# Side-chain swaps in a minibinder against a pterin dehydratase

A tryptophan sat on a loop at one edge of the binding site, offering a broad ring for a partner to lean against. Beside it lay a strand and a helix bearing both hydrophobic and charged side chains. This surface belonged to the target, 4a-hydroxytetrahydrobiopterin dehydratase from a Candidatus Saccharibacteria bacterium.

Target sequence: MSQTPIRSKIGIITRVWNEENNKLVREFTFADFKSALKFVNKLGDIAENMNHHPDIELSWGKVRISLTTHSSNGITENDRKLANKIDEIIN

The starting design was a helical minibinder of 91 residues: SMSFSEFLRELEKKRPYLKIVFELEMMKEFVKNAKKEKGEVTLDDLADRLLKIFSEVGIPIPEDQKEGMKEFLKEKFKEAMEEVKKEEAAQ

All structures and binding outcomes here came from computation, and none was measured. Each variant made one swap in the parent, meaning the best design up to that point.

## Val57→Asn

Val57, in the binder's fourth helix, rested against the target's Leu37 and Lys38, and its backbone hydrogen-bonded to the target's Asn41. With asparagine there, the design was predicted to bind far worse. It could not be placed reliably on the target, probably because a polar amide was a poor partner for leucine and the hydrocarbon stem of lysine.

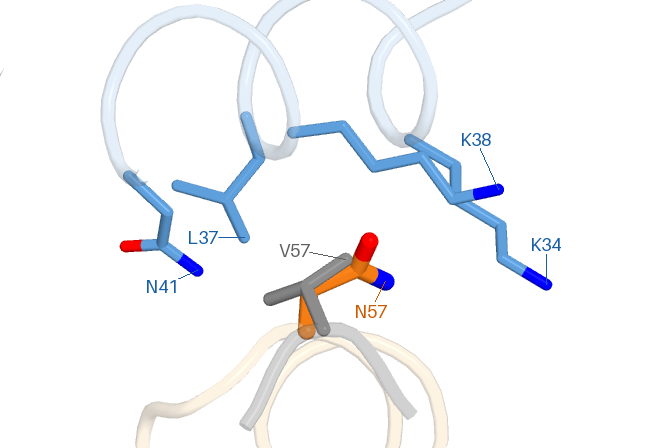
Val57→Asn laid onto the parent's pose, with the old side chain gray, the new one orange, and target residues Lys34, Leu37, Lys38 and Asn41 blue. Dashes in these pictures mark polar contacts in a single prediction; the description keeps to bonds found in a majority of the models.

## Ile53→Trp

One turn earlier, the binder's Ile53 touched the target's Phe33 and Lys34. The tryptophan variant was expected to be a weaker binder, and its position on the target was uncertain. The large, rigid ring may not have fitted where isoleucine had.

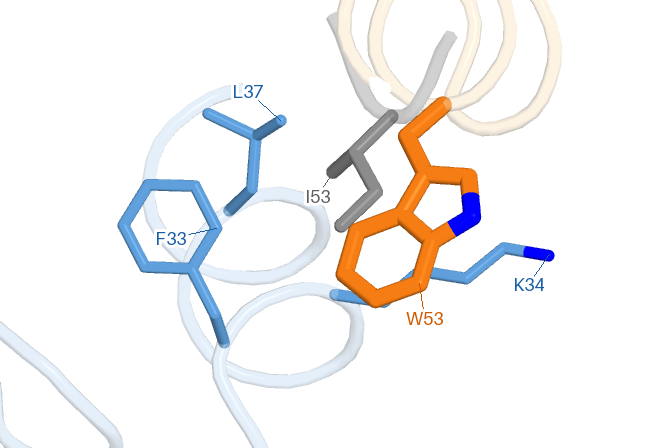
Ile53→Trp beside the target's Phe33, Lys34 and Leu37.

## Asn33→Glu

Asn33, in the binder's third helix, lay against the target's Trp60. Swapping it for glutamate left predicted binding about the same. Glutamate only grazed the ring, which suggested that close contact at this spot was not essential.

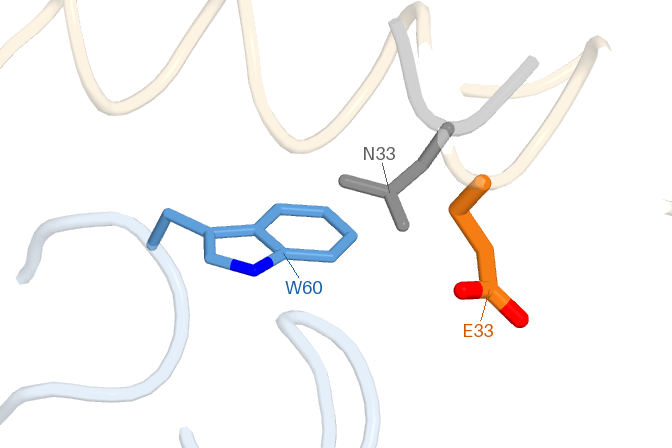
Asn33→Glu with the target's Trp60.

## Asn33→Met

Methionine was next to replace the binder's Asn33 beside the target's Trp60. The predicted effect was negative, and no dependable binding arrangement emerged. Methionine often sits well against aromatic rings, so the contacts offered no clear explanation.

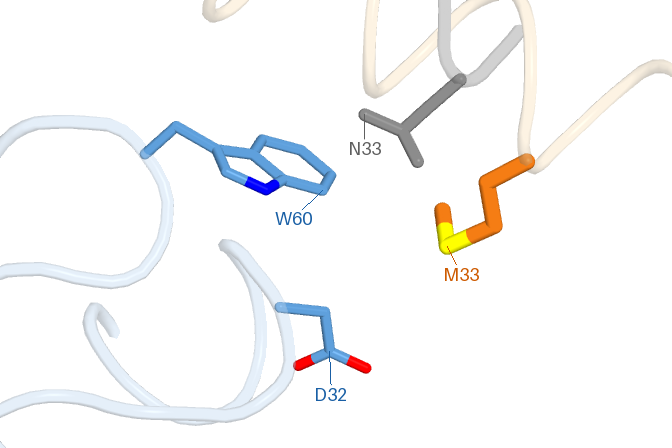
Asn33→Met near the target's Asp32 and Trp60.

## Lys19→Leu

Lys19, in the binder's second helix, made a backbone-to-backbone hydrogen bond with the target's Ile56. The leucine variant was predicted to bind worse and had no well-defined placement. Leucine could offer the same backbone atoms, so the cause may have been the lost charge or a change in local shape.

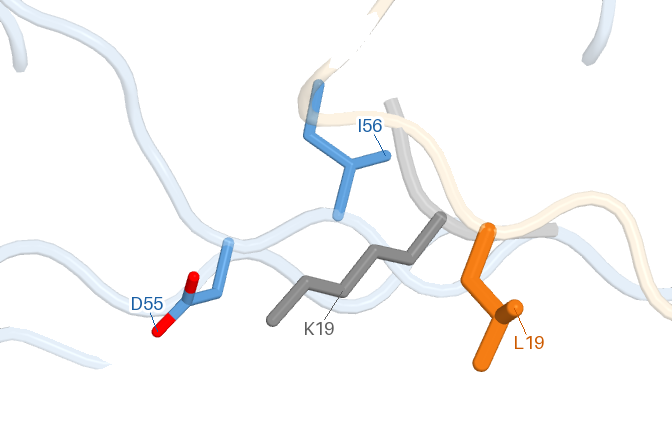
Lys19→Leu near the target's Asp55 and Ile56.

## Phe77→Leu

Phe77, in the binder's fifth helix, had no lasting contact with the target. Putting leucine there gave what was expected to be a weaker binder, with an uncertain docking position. Any effect was presumably indirect, perhaps through looser packing within the binder.

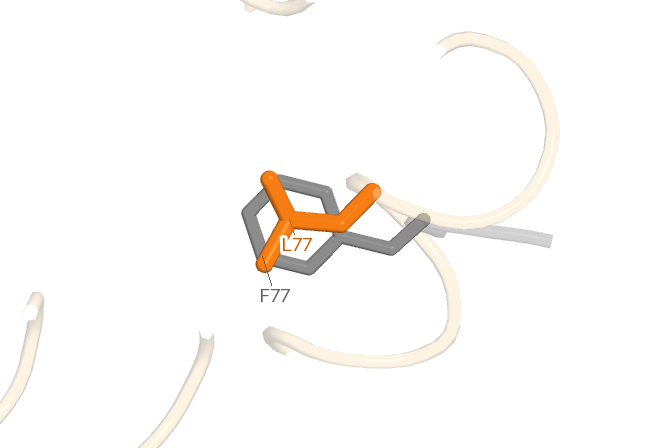
Phe77→Leu, with no target residue close enough to be drawn.

## Phe30→Met

The binder's Phe30, in the third helix, met the target's Trp60 ring to ring. For methionine, the predicted effect was negative. The complex could not be modelled with confidence, possibly because a flexible chain supported the tryptophan less well than a flat aromatic surface.

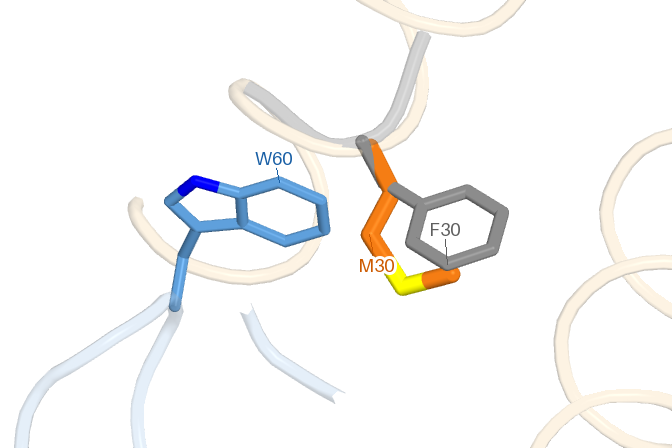
Phe30→Met with the target's Trp60.

## Tyr17→Gln

Tyr17, in the binder's second helix, touched the target's Gly44 and His53 and hydrogen-bonded to the backbone of that glycine. Glutamine was predicted to bind about as well. It formed a hydrogen bond with the target's His70 instead, apparently trading one polar attachment for another of similar worth.

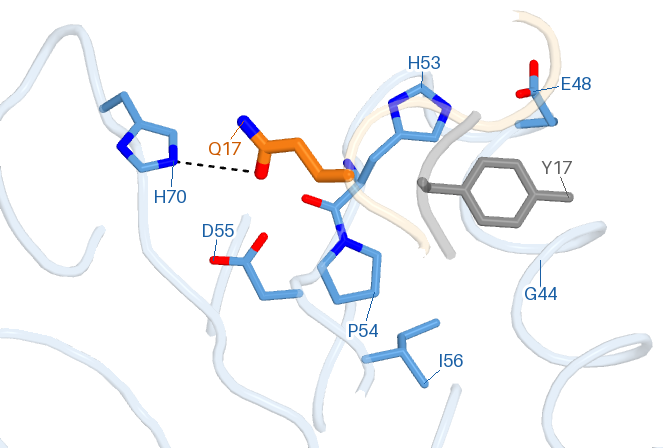
Tyr17→Gln among target residues including Gly44, His53 and His70.

## Phe22→Leu

Phe22 also belonged to the binder's second helix but made no consistent contact with the target. The leucine variant was predicted to bind worse, and where it would sit was unclear. No direct contact explained this, though the ring may have braced the binder's interface helices.

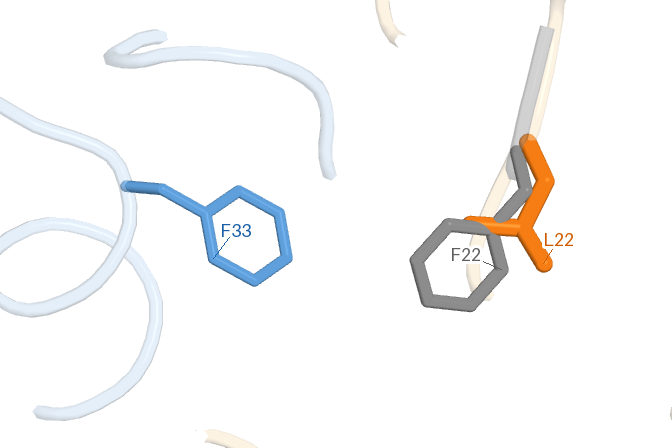
Phe22→Leu with the target's Phe33.

## Tyr17→Arg

Arginine then took the place of the binder's Tyr17, which had lain against the target's Gly44 and His53. The predicted effect was roughly neutral.

Arginine made contact and a salt bridge with the target's Asp55, a hydrogen bond to the backbone of its His53, and a backbone-to-backbone bond with its Ile56. The binder's Arg15 gained the target's Val40 and Asn41, and the binder's Pro16 reached His53. However, the binder's Met26 and Asn33 let go of the target's Ser59 and Trp60, respectively. The gains and losses seemed to cancel.

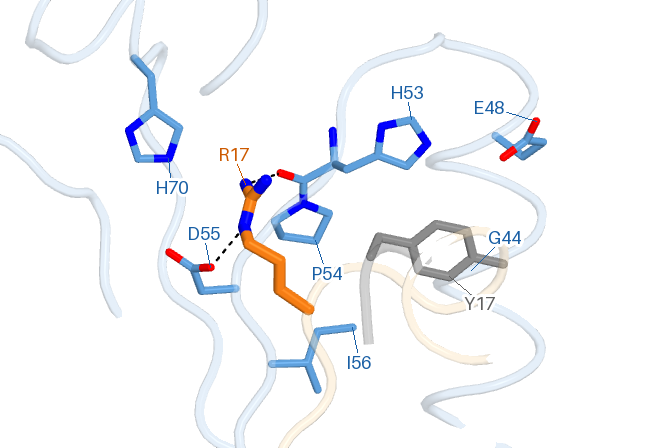
Tyr17→Arg among target residues including His53, Asp55 and Ile56.

## Glu29→Gly

Glu29, in the binder's third helix, leaned on the target's Trp60. The glycine variant was expected to be a weaker binder and yielded no trustworthy pose. Glycine removed the side chain that met the ring and also tends to destabilize helices, so either effect could have contributed.

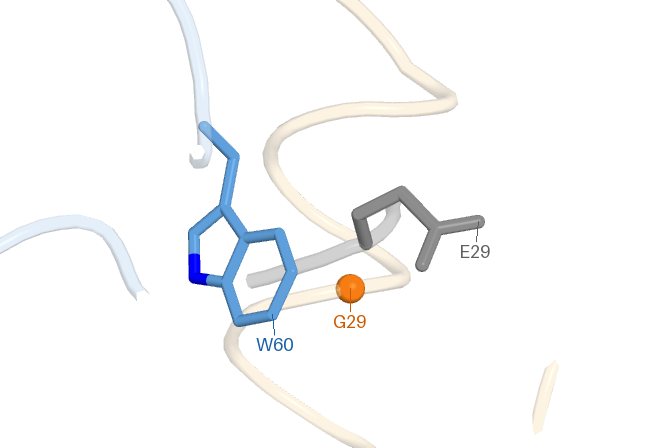
Glu29→Gly with the target's Trp60.

## Ile53→Glu

The binder's Ile53, neighbor to the target's Phe33 and Lys34, was changed to glutamate. The predicted effect was negative, with no settled placement. Although the lysine offered an opposite charge, a carboxylate beside phenylalanine was probably costly. Together with the tryptophan result, this suggested a need for a nonpolar side chain of moderate size.

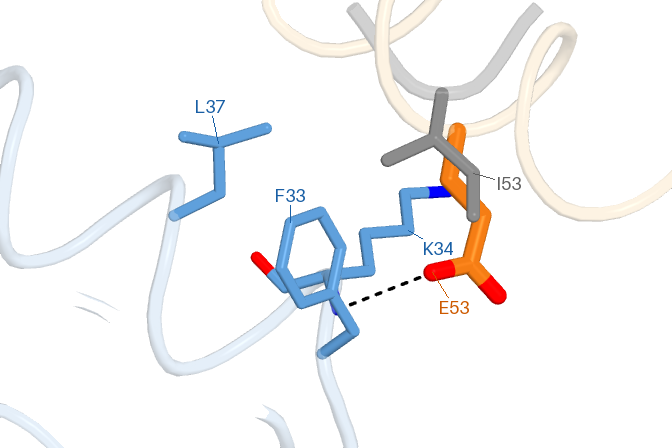
Ile53→Glu beside the target's Phe33, Lys34 and Leu37.

## Val57→Glu

Glutamate was also tried in place of the binder's Val57, which touched the target's Leu37 and Lys38. This variant was predicted to bind worse, and its docking was unreliable. As with asparagine, a polar group likely made a poor cover for the leucine, even with positive charge nearby.

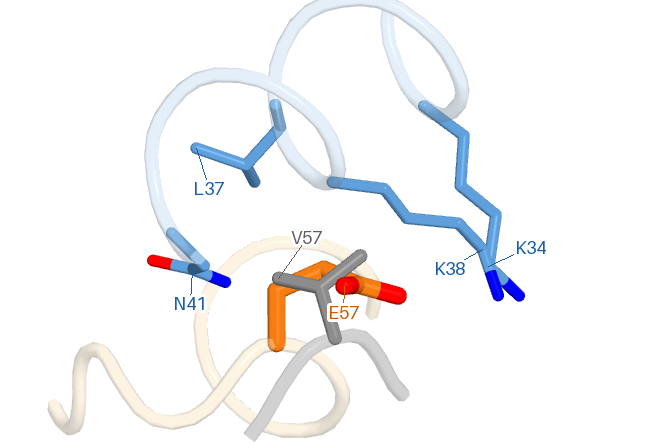
Val57→Glu near the target's Lys34, Leu37, Lys38 and Asn41.

## Tyr17→Ile

Isoleucine replaced the binder's Tyr17, whose partners were still the target's Gly44 and His53. The design was expected to be a far stronger binder, and it became the new parent.

The binder shifted on the target, with Ile17 settling against the target's Val40 and Leu58. The binder's Val21 and Phe30 gained contact with the target's Phe33, and the binder's Met26 reached Leu58. Some contacts lapsed: binder Leu18 with target Ile56, binder Met26 with target Trp60, and binder Leu50 with target Phe33. Glutamine and arginine had only found other polar partners, whereas isoleucine reached a hydrophobic patch. That fit, along with the repacking around it, probably explained the gain.

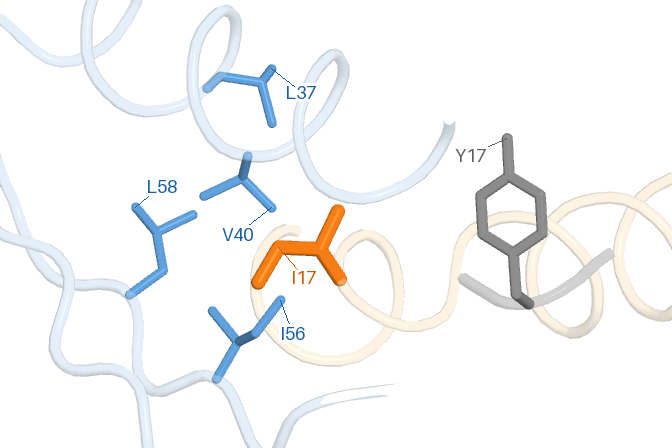
Tyr17→Ile with the old binder laid onto the new pose, showing the target's Leu37, Val40, Ile56 and Leu58.

## Asn33→His

In the new parent, the binder's Asn33 both touched and hydrogen-bonded to the target's Trp60. Histidine left predicted binding essentially unchanged, so asparagine stayed. The new side chain preserved both interactions. Across the swaps here, the position appeared to tolerate polar residues better than methionine.

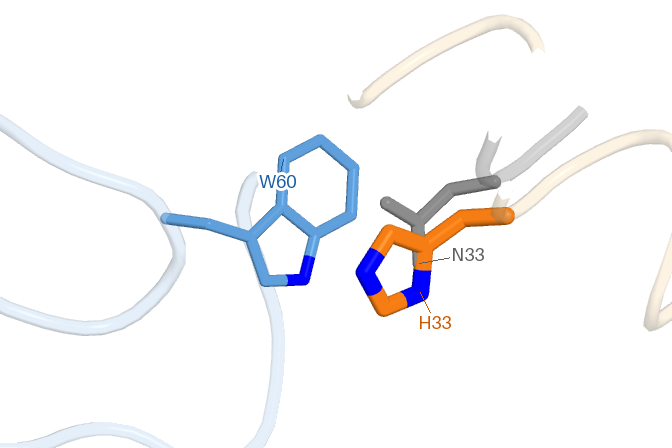
Asn33→His with the target's Trp60.

## Ile20→Gln

After the shift, Ile20 in the binder's second helix only brushed the target's Ile56 and Leu58. With glutamine, the design was predicted to bind better, and this swap was carried forward alongside Ile17.

Gln20 hydrogen-bonded to the backbone of both target residues. Despite their hydrophobic side chains, what they presented here seemed to be the polar edge of a strand. Glutamine's amide, able to donate and accept hydrogen bonds, suits such an edge.

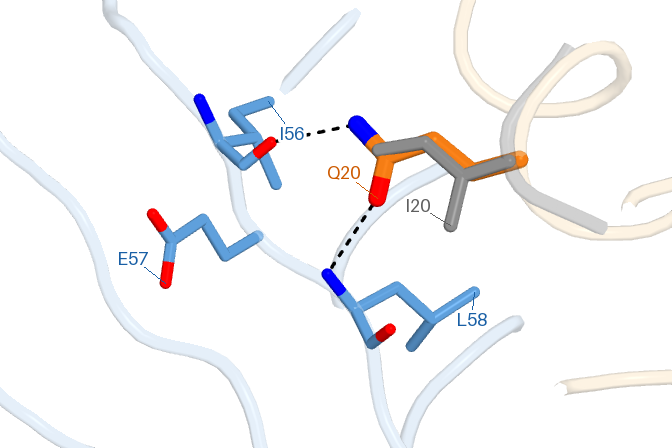
Ile20→Gln beside the target's Ile56, Glu57 and Leu58.

## Gln20→Leu

The binder's Gln20, bonded to the backbone of the target's Ile56 and Leu58, was then swapped for leucine. The predicted effect was strongly negative. Like isoleucine before it, leucine made only glancing contact with those residues. Its similar size could not replace the amide, which supported the idea that hydrogen bonding mattered here.

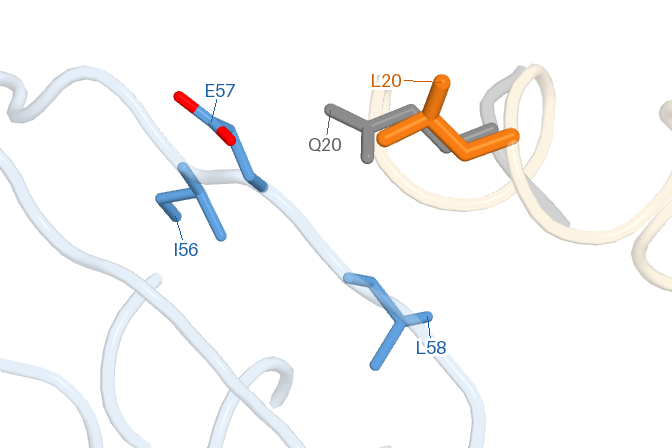
Gln20→Leu beside the target's Ile56, Glu57 and Leu58.

## Val57→Trp

In this parent, the binder's Val57 nestled among the target's Lys34, Leu37 and Lys38, with its backbone bonded to the target's Asn41. The tryptophan variant was expected to be a far weaker binder.

Tryptophan kept the lysines but lost Leu37 and the backbone bond. The binder's Arg15 also lost its hydrogen bond to Asn41, while its Ile53 and Glu56 lost packing with the target's Phe33 and Lys34, respectively. The bulky ring probably pushed the surfaces apart, so being hydrophobic was not enough.

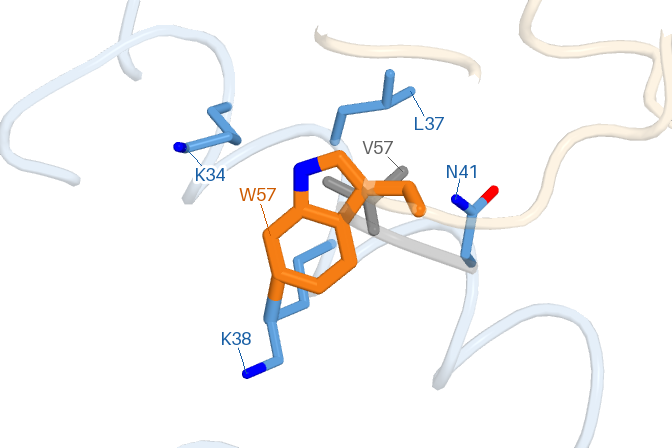
Val57→Trp near the target's Lys34, Leu37, Lys38 and Asn41.

## The final design

The best design overall carried Tyr17→Ile and Ile20→Gln. It was predicted to bind far better than the starting design, and its interface was modelled with confidence.

Final sequence: SMSFSEFLRELEKKRPILKQVFELEMMKEFVKNAKKEKGEVTLDDLADRLLKIFSEVGIPIPEDQKEGMKEFLKEKFKEAMEEVKKEEAAQ

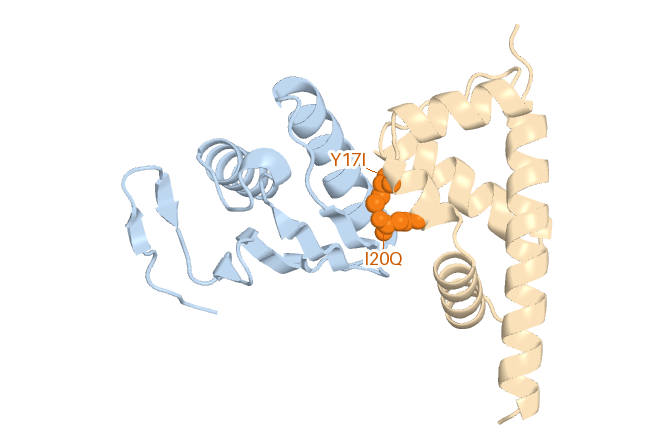
The whole final complex, with the target pale blue, the binder pale orange, and the side chains changed by Tyr17→Ile and Ile20→Gln as orange spheres.

## What this target wanted from a binder

Along the target's strand, the predictions favored different chemistry at two nearby binder positions. Position 17 did best with a branched hydrophobic side chain against the target's Val40, Ile56 and Leu58. Position 20 did best with an amide that could bond to the strand's backbone, and worse with isoleucine or leucine.

Against the target's helix, the predictions favored compact nonpolar residues: the binder's Ile53 at the target's Phe33 and Lys34, and the binder's Val57 over the target's Leu37. Tryptophan and the polar replacements tried were unfavorable at both. The binder's Val21, Met26, Phe54 and Ile59 extended this hydrophobic surface, while its Arg15 bonded to the target's Asn41 and its Glu56 paired with the target's Lys34. Those supporting positions were never varied.

Around the target's Trp60, the predictions favored keeping the binder's Phe30 and Glu29, with a polar residue at binder position 33. They also argued against putting leucine in place of the binder's Lys19, Phe22 or Phe77, even though none of those side chains had an evident role in gripping the target.